# Fitting an antibody to a charged surface on a Thoeris anti-defense protein

How does an antibody grip a surface where acidic and basic side chains lie close together among stretches of exposed backbone? A charge that attracts one residue may repel its neighbor, and any polar group taken out of water needs a new partner. That is the problem posed by our target, a Thoeris anti-defense 2-like domain-containing protein from Caudoviricetes.

Target sequence: METTEVRTLSFSEVLNGLKAGRKYQRRGWAGKGLYVQLHGSLPAVSLEGETKYIDKFFVIVNGERVNTWVPSVSDLLAEDWIEVL

Starting antibody Fv: VH: EVQLVQSGAEVKKPGASVKVSCKASGYTFTISDLHWVRQAPGQGLEWIGGIKPDTGYPKYRQKFQGRVTMTADTSTSTVYMELSSLRSEDTAVYYCARYVVLRYGDDVVAMLDVWGQGTLVTVSS VL: DVQVTQSPSSLSASVGDRVTITCRSSQSLLFEDGYSALSWYLHKPGKAPQLLIYEASNRASGVPDRFSGSGSGTDFTLTISSLQPEDFATYYCMQDFDYPWTFGQGTKVEIK

A model of the two together, with the target as the first chain:
């Protein structure tokens, strides 16, 4: 199996890449296939008969499951971020 | 072949500063972080800190915070560690080491795979 | 801080002996993907440390088969299946799970 050297990133670099639609994971997430991504605006929704607009938010992807993601202090301070292809 | 070549031995007096260099070759300098580890006589290995060469962003062990500065020069593929306010207990061999991160398939692994030859810093009055 | 503690601090053995060295971490080093952030190094006086094992159990390139690593989470073992004359050295475990990175205190292996 081919190996590739990859660069590790700080979260400030990750944030810029997330804004550009790139995907990122912490070193310890790799074998699980977990990654975070900035989810673009969803279609407007109707809540109690009123049209509402959903702003961008981060998600964490775990196989078939997607959840909202809020970075922890540990995530913000981490230097082991890696881009997911 | 990946190599890390360090500057030569230094003898310093207490209160002085020392700046040790670590020149990298055989790989893309900006991909892998470089870390510094020392060994004082009769002691074990002690991590000092590391630096991301592309951004220059350092991380230091707290006991060295305020006395250590790590910098990277991408034009020469060289990292520097400067330790100030030297004391006799700073006498040690100082090593740089490459922290390589490898992806294969879905897996990612990391290790200090290549080490410099070491630089003896002696602090004596 | 995460502390790693080795046992024993020193040992004497004969060429051909099976040697085991243990490393215990004060916190789990286990990543969510099942890898543990624990590596083993060999260090001889006057030489640079040499990587033997990374991620608890993976042998580094060029390291002889007699070296193996095992364990996960908090308890780890380096095994030398048949000690050779060139294996007398001090062995260190190191964790890179969280800063500051820490080494064990070392295990000096002396050949009888």
């Amino acid at each position: 199996m081919e190996t590739t050297e990859v660069r590790t990133l700080s979260f400030s670099e990750v944030l810029n890449g997330l804004k550009a639609g790139r995907k990122y994971q912490r070193r310890g997430w790799a074998g699980k296939g977990l990654y975070v991504q900035l989810h673009g605006s969803l279609p407007a929704v109707s809540l109690e008969g009123e049209t509402k607009y959903i702003d961008k938010f981060f998600v964490i992807v775990n196989g078939e499951r997607v959840n909202t993601w809020v970075p922890s202090v540990s995530d913000l301070l981490a230097e082991d971020w890696i881009e997911v292809l | 072949e990946v190599q890390l070549v360090q500057s030569g031995a230094e003898v310093k007096k207490p209160g002085a500063s020392v700046k040790v260099s670590c020149k990298a070759s055989g790989y893309t300098f900006t991909i892998s972080d470089l870390h510094w580890v020392r060994q004082a006589p009769g002691q074990g290995l002690e991590w000092i800190g590391g630096i991301k060469p592309d951004t220059g962003y350092p991380k230091y062990r707290q006991k060295f915070q305020g006395r250590v500065t790590m910098t990277a020069d991408t034009s020469t593929s060289t990292v520097y560690m400067e330790l100030s306010s030297l004391r006799s207990e700073d006498t040690a061999v100082y090593y740089c080491a490459r922290y390589v991160v490898l992806r294969y398939g879905d897996d990612v692994v990391a290790m200090l795979d290549v080490w410099g030859q070491g630089t003896l810093v002696t602090v004596s009055s | 801080d995460v502390q790693v503690t080795q046992s024993p601090s020193s040992l004497s053995a004969s060429v051909g002996d099976r040697v085991t060295i243990t490393c215990r971490s004060s916190q789990s080093l286990l990543f969510e993907d099942g890898y543990s952030a624990l590596s083993w190094y060999l260090h001889k006086p006057g030489k640079a440390p040499q990587l033997l094992i990374y991620e608890a159990s993976n042998r580094a390139s060029g390291v002889p088969d007699r070296f193996s690593g095992s364990g996960s989470g908090t308890d780890f073992t380096l095994t030398i299946s048949s000690l050779q004359p060139e294996d007398f050295a001090t062995y260190y475990c190191m964790q890179d799970f969280d800063y500051p990175w820490t080494f064990g205190q070392g295990t000096k292996v002396e050949i009888k």

Nothing here is measured in a laboratory: the structures are computed, and each effect is judged from the predicted interface. Binder residues carry the label VH or VL, and unlabelled residues belong to the target. Numbering runs sequentially along each chain. Each trial is compared with the working design, the best one so far.

## Trial 1

What happens with leucine in place of VL Glu32, in CDR-L1?

Result: The variant scores level with the start, which remains the working design. Glutamate rests against Lys32, whereas leucine only grazes that residue, Gly28, Trp29 and Leu34. An acid beside a lysine looks useful, but this one appears to contribute little.

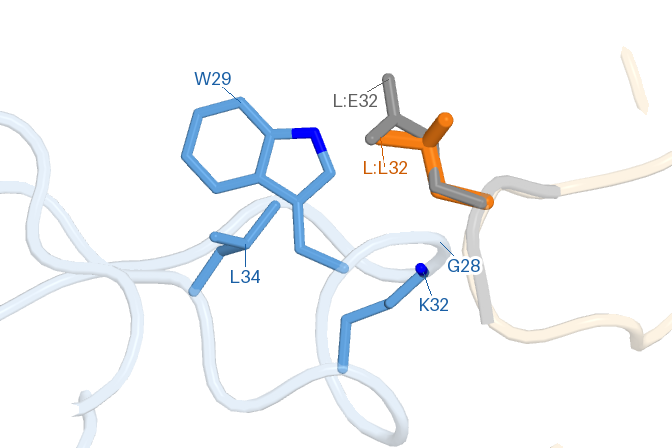
Leucine (orange) in place of VL Glu32 (gray), with target residues Gly28, Trp29, Lys32 and Leu34 in blue. Here and below, any dashes link polar atoms that lie close in one sampled model; the discussion ignores those that don't recur across predictions.

## Trial 2

Next door, what does asparagine in place of VL Asp33 do?

Result: It is predicted to improve binding and enters the working design. Both residues make a backbone hydrogen bond with Gly28. Aspartate also bonds to the backbone of Gly31, while asparagine reaches those of Arg27 and Ala30. An amide can donate hydrogen bonds to carbonyl oxygens and a carboxylate cannot, which probably explains the gain.

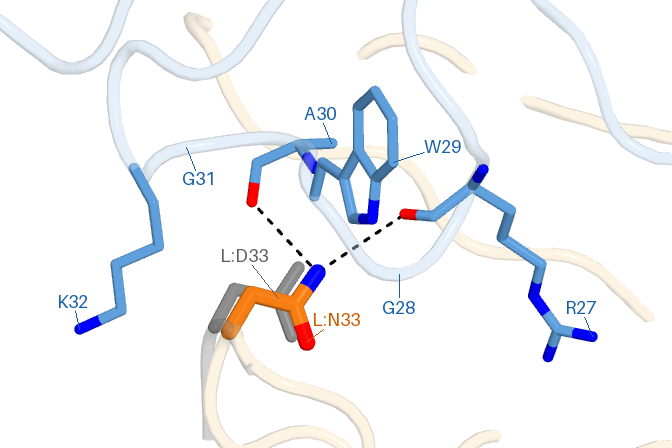
Asparagine in place of VL Asp33, beside the target stretch from Arg27 to Lys32.

## Trial 3

How does CDR-H3 respond to serine in place of VH Arg98 and glutamine in place of VH Arg103?

Result: The pair scores below the working design and is dropped. Serine gives up the salt bridge to Glu5, although VH Ser32 picks up a hydrogen bond there. Glutamine keeps the backbone pairing with Thr4 and the contact with Val6, but loses a bond to the Glu83 backbone. The missing salt bridge is a plausible cause, though neither substitution is tested alone.

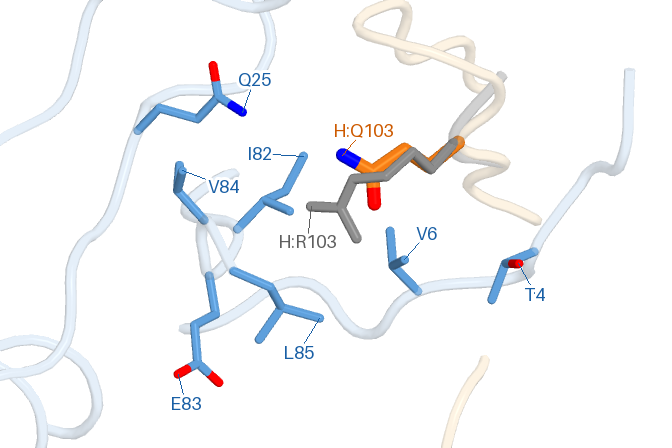
Glutamine in place of VH Arg103, with target residues including Thr4, Val6 and Glu83.

## Trial 4

What about isoleucine in place of VH Arg103, together with tyrosine in place of VH Asp54 in CDR-H2?

Result: The prediction hardly moves, and the working design stands. Isoleucine, like glutamine, holds Thr4 and Val6 but releases Glu83. Tyrosine still lies against Arg7, shedding both a salt bridge to it and a likely repulsion from Glu13, while VH Thr30 gains hydrogen bonds to Arg7. Gains and losses may cancel.

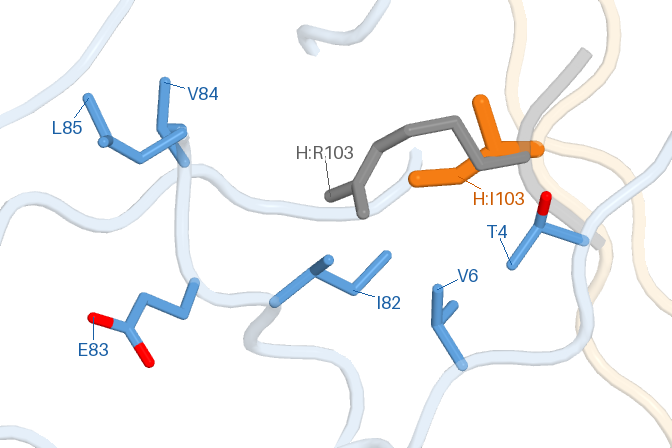
Isoleucine in place of VH Arg103, near target residues Thr4, Val6 and Ile82 through Leu85.

## Trial 5

In CDR-H1, what follows from alanine in place of VH Thr30 and leucine in place of VH Ile31?

Result: The variant is about as likely to bind, by the model, and is not kept. Threonine only brushes Arg7 in this working design, as does alanine. Leucine stays against Glu5 and shifts its other contact from Val6 to Arg7, apparently an even exchange between similar hydrocarbon side chains.

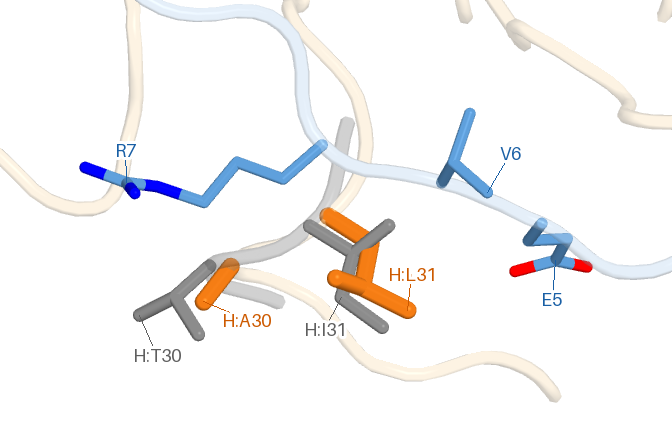
Alanine in place of VH Thr30 and leucine in place of VH Ile31, with target residues Glu5, Val6 and Arg7.

## Trial 6

Suppose CDR-H2 carries tyrosine in place of VH Asp54 and glutamate in place of VH Tyr57. How does it fare?

Result: It comes out ahead in the prediction, and both substitutions are carried forward. The new tyrosine again rests on Arg7, and VH Thr30 again bonds to that arginine. Glutamate trades the old ring's contact with Glu79 for a hydrogen bond to Ser10, despite approaching the like charge of Glu13. It is tempting to credit glutamate, but the isoleucine in trial 4 could have masked a benefit from tyrosine.

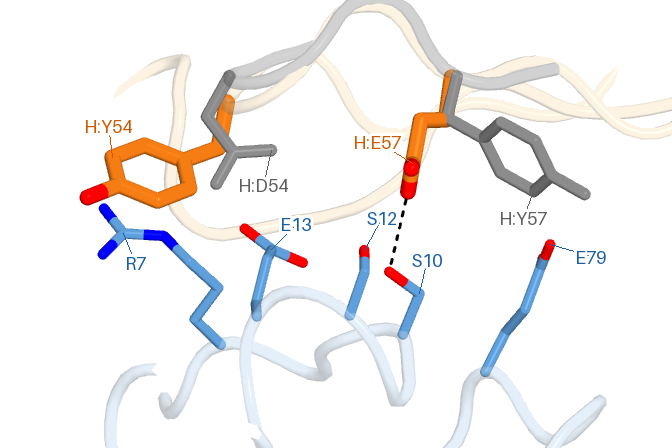
Tyrosine in place of VH Asp54 and glutamate in place of VH Tyr57, with target residues including Arg7, Ser10, Glu13 and Glu79.

## Trial 7

What is the effect of arginine in place of VH Lys52 (CDR-H2) and glutamine in place of VL Glu55 (CDR-L2)?

Result: The two designs score about the same, so neither substitution stays. Arginine keeps hydrogen bonds to Thr8 and the Glu79 backbone, but lacks lysine's bond to the Thr8 backbone and its packing against Leu9 and Glu79. Glutamine forfeits a salt bridge to Arg27. The contacts do not explain why these losses cost so little.

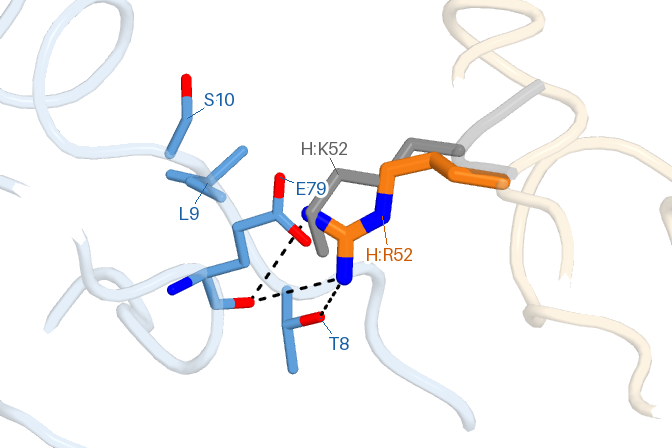
Arginine in place of VH Lys52, among target residues Thr8, Leu9, Ser10 and Glu79.

## Trial 8

What does alanine in place of VH Thr30 do on its own, in the current working design?

Result: Predicted binding is essentially unchanged, and threonine stays. This time threonine has hydrogen bonds to Arg7 to lose, through both side chain and backbone, and alanine retains neither. VH Ile31 settles against Arg7 and may compensate, or those bonds may be worth little more than bonds to water.

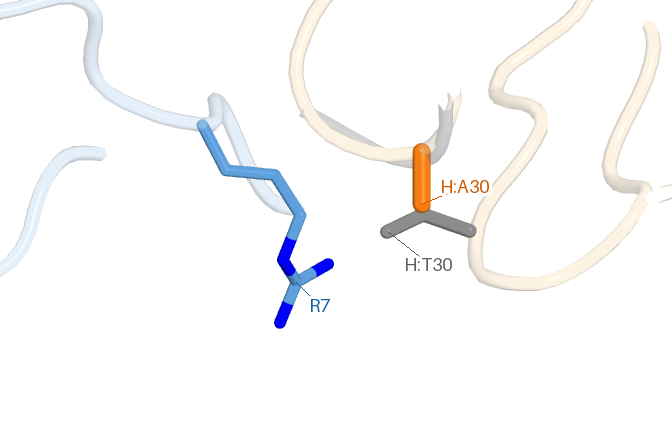
Alanine in place of VH Thr30, beside target residue Arg7.

## Trial 9

What would you expect from methionine in place of VH Tyr54 and, in CDR-L1, asparagine in place of VL Phe31?

Result: The pair is predicted to destabilize the complex and is set aside. Methionine still meets Arg7, but the bonds from VH Thr30 disappear. The new asparagine keeps phenylalanine's contact with Gly28 and loses the one with Arg27. Aromatic rings offer arginine a broad face to lie against, so removing either could account for the decline.

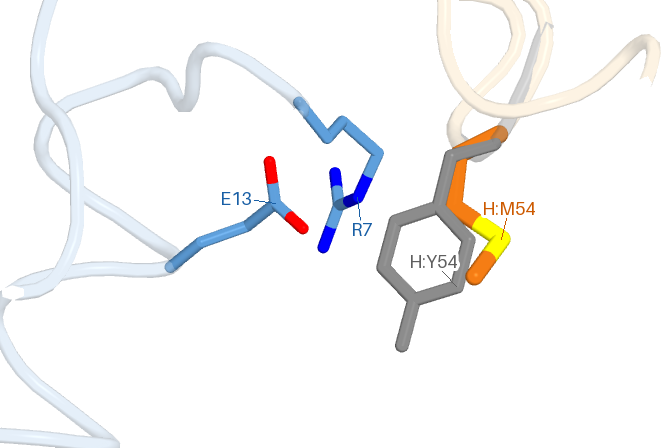
Methionine in place of VH Tyr54, with target residues Arg7 and Glu13.

## Trial 10

How do glutamine in place of VH Asp33, in CDR-H1, and histidine in place of VH Arg98 affect the complex?

Result: By the model, this variant is less likely to bind, so it is discarded. Glutamine preserves aspartate's hydrogen bond to Thr8, though VH Lys52 loses part of its hold on Thr8, Leu9 and Glu79. Histidine, shorter than arginine and mostly uncharged, makes no lasting contact with the target. As in trial 3, a decline accompanies loss of the Glu5 salt bridge.

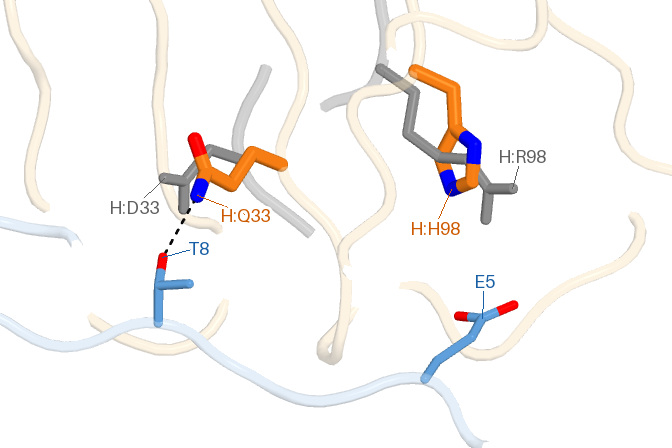
Glutamine in place of VH Asp33 and histidine in place of VH Arg98, with target residues Glu5 and Thr8.

## Trial 11

What if CDR-H3 has tyrosine in place of VH Arg98 and serine in place of VH Asp106?

Result: The variant scores far below the working design, which is retained. The original residues supply the Glu5 salt bridge and a backbone hydrogen bond with Gly31. The model cannot place the variant reliably, so there are no new contacts to read. Lost charge pairing, added bulk or an altered loop shape could each contribute.

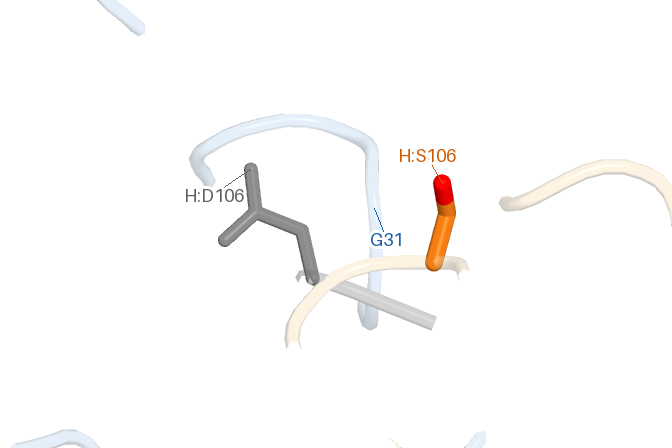
Serine in place of VH Asp106 near target residue Gly31, with the variant laid onto the working design's pose.

## Trial 12

Take glutamine in place of VH Ala110, in CDR-H3, and histidine in place of VL Asn33. Where does this variant rank?

Result: It comes out behind in the prediction and is not adopted. Glutamine lies against Arg27, as alanine does. Histidine keeps a hydrogen bond to Gly28 but loses asparagine's backbone pairing there and its bonds to Arg27 and Ala30. The ring may fit this stretch of backbone less well than a small amide, though glutamine's bulk could also matter.

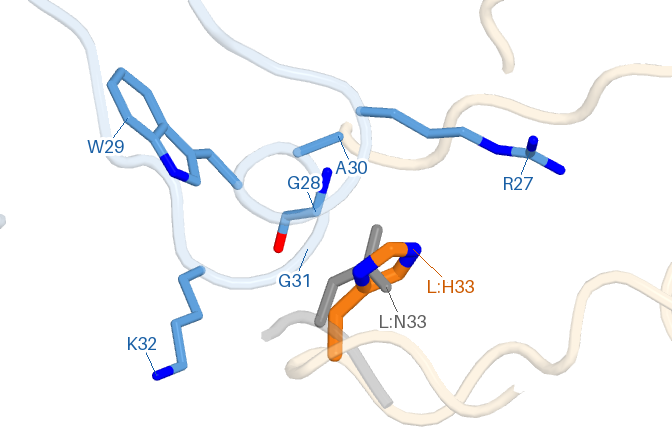
Histidine in place of VL Asn33, alongside target residues Arg27 through Lys32.

## Trial 13

What comes of threonine in place of VH Tyr104 (CDR-H3) and asparagine in place of VL Tyr35 (CDR-L1)?

Result: Together they are predicted to stabilize the complex, and both join the working design. Threonine keeps the contact with Met1 and replaces packing against Thr3 with a hydrogen bond, while VH Leu102 gains contact with Thr3. A smaller side chain may let the target's N-terminus settle closer. Neither residue at VL position 35 steadily touches the target, but an indirect contribution remains possible.

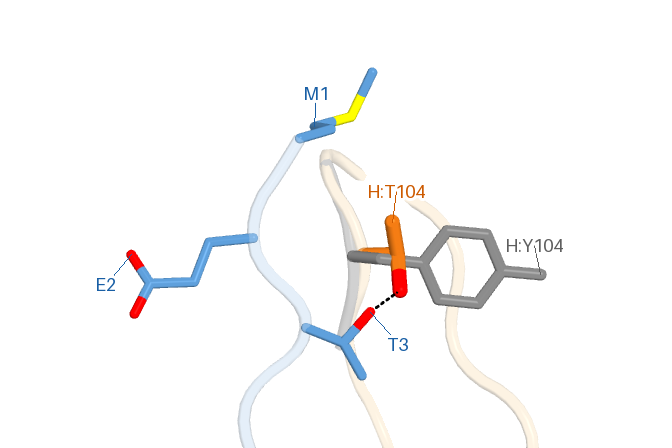
Threonine in place of VH Tyr104, with target residues Met1, Glu2 and Thr3.

## Trial 14

How does the design respond to leucine in place of VH Val108, in CDR-H3, and glutamate in place of VL Phe31?

Result: The combination is predicted to impair binding and is left out. Leucine keeps valine's contacts with Ala30 and Ile82 and adds Arg27. Glutamate swaps ring packing against Arg27 for a salt bridge. These contacts look favorable and do not explain the decline. Perhaps Arg27, already paired with VL Glu55 and VL Asp96, benefits more from an aromatic cover than from another acid, which would also fit trial 9.

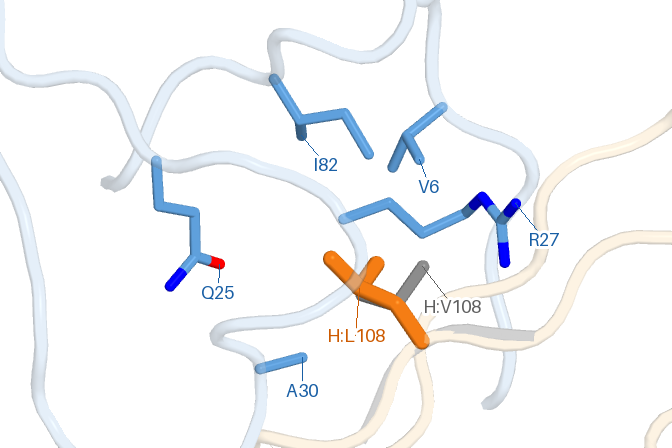
Leucine in place of VH Val108, with target residues including Arg27, Ala30 and Ile82.

## Trial 15

What happens with arginine in place of VH Ile31 and aspartate in place of VH Glu57?

Result: The prediction is roughly a tie, leaving the working design as it is. Arginine only skims Glu5, Val6 and Arg7, where isoleucine sits snugly. The shorter aspartate loses the Ser10 hydrogen bond but also withdraws its charge from Glu13, so relief of repulsion may offset the lost contacts.

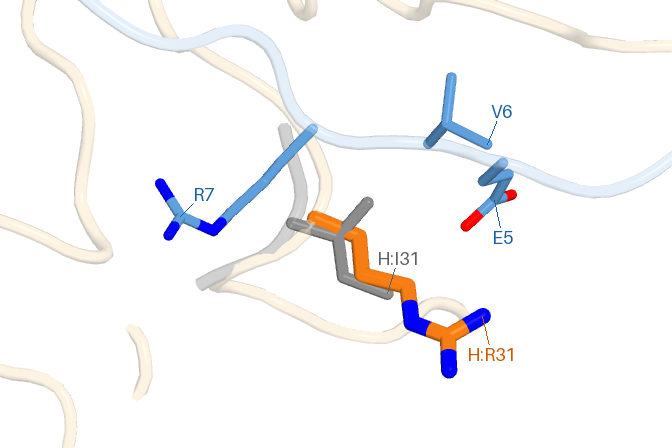
Arginine in place of VH Ile31, beside target residues Glu5, Val6 and Arg7.

## Trial 16

What about alanine in place of VH Tyr54 and, in CDR-L3, lysine in place of VL Asp96?

Result: This variant scores below the working design and is not kept. Alanine still touches Arg7 but no longer reaches Leu9. Lysine loses aspartate's salt bridge and backbone hydrogen bond to Arg27. Reversing a charge beside that arginine is a likely penalty, though the missing ring may share the blame.

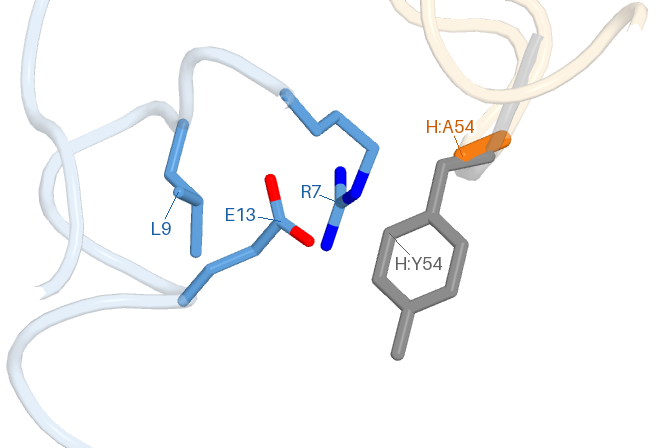
Alanine in place of VH Tyr54, with target residues Arg7, Leu9 and Glu13.

## What does this target want from a binder?

The best design of the series is that of trial 13, carrying VH Tyr54, VH Glu57, VH Thr104, VL Asn33 and VL Asn35. It scores far above the start, and its interface is predicted with confidence.

Its sequence: VH: EVQLVQSGAEVKKPGASVKVSCKASGYTFTISDLHWVRQAPGQGLEWIGGIKPYTGEPKYRQKFQGRVTMTADTSTSTVYMELSSLRSEDTAVYYCARYVVLRTGDDVVAMLDVWGQGTLVTVSS VL: DVQVTQSPSSLSASVGDRVTITCRSSQSLLFENGNSALSWYLHKPGKAPQLLIYEASNRASGVPDRFSGSGSGTDFTLTISSLQPEDFATYYCMQDFDYPWTFGQGTKVEIK

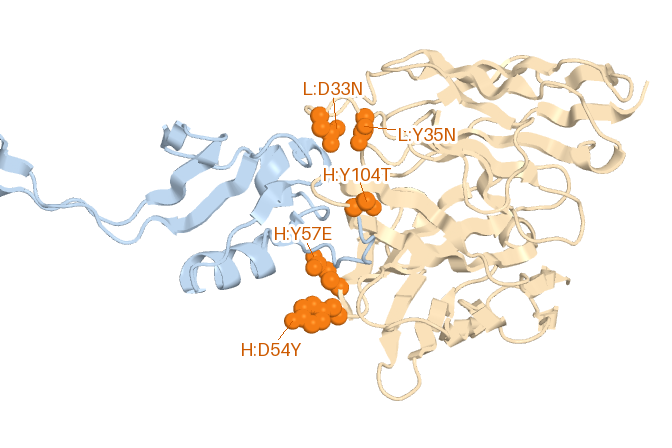
The whole final complex, with the target pale blue, the binder pale orange and side chains that differ from the start as orange spheres.

The predictions favor a binder that satisfies exposed backbone. VH Val101, VH Arg103 and VH Asp106 pair their main chains with Val6, Thr4 and Gly31. At VL position 33, a small amide that donates hydrogen bonds is preferred, the only gain traced to a single substitution.

They also favor opposite charges at particular places: VH Arg98 for Glu5, and VL Asp96 for Arg27. Aromatic rings appear to suit the target's arginines, with VL Phe31 against Arg27 and VH Tyr54 against Arg7. Hydrogen-bonding side chains at VH positions 57 and 104 serve Ser10 and Thr3. These side-chain preferences all come from paired substitutions and remain inferences.

By the model, the changes to avoid are removing VH Arg98, reversing the charge of VL Asp96, stripping away either ring, or enlarging VL Asn33. There appears to be more freedom at VH Thr30, VH Ile31, VL Glu32 and VL Glu55, even though each touches the target.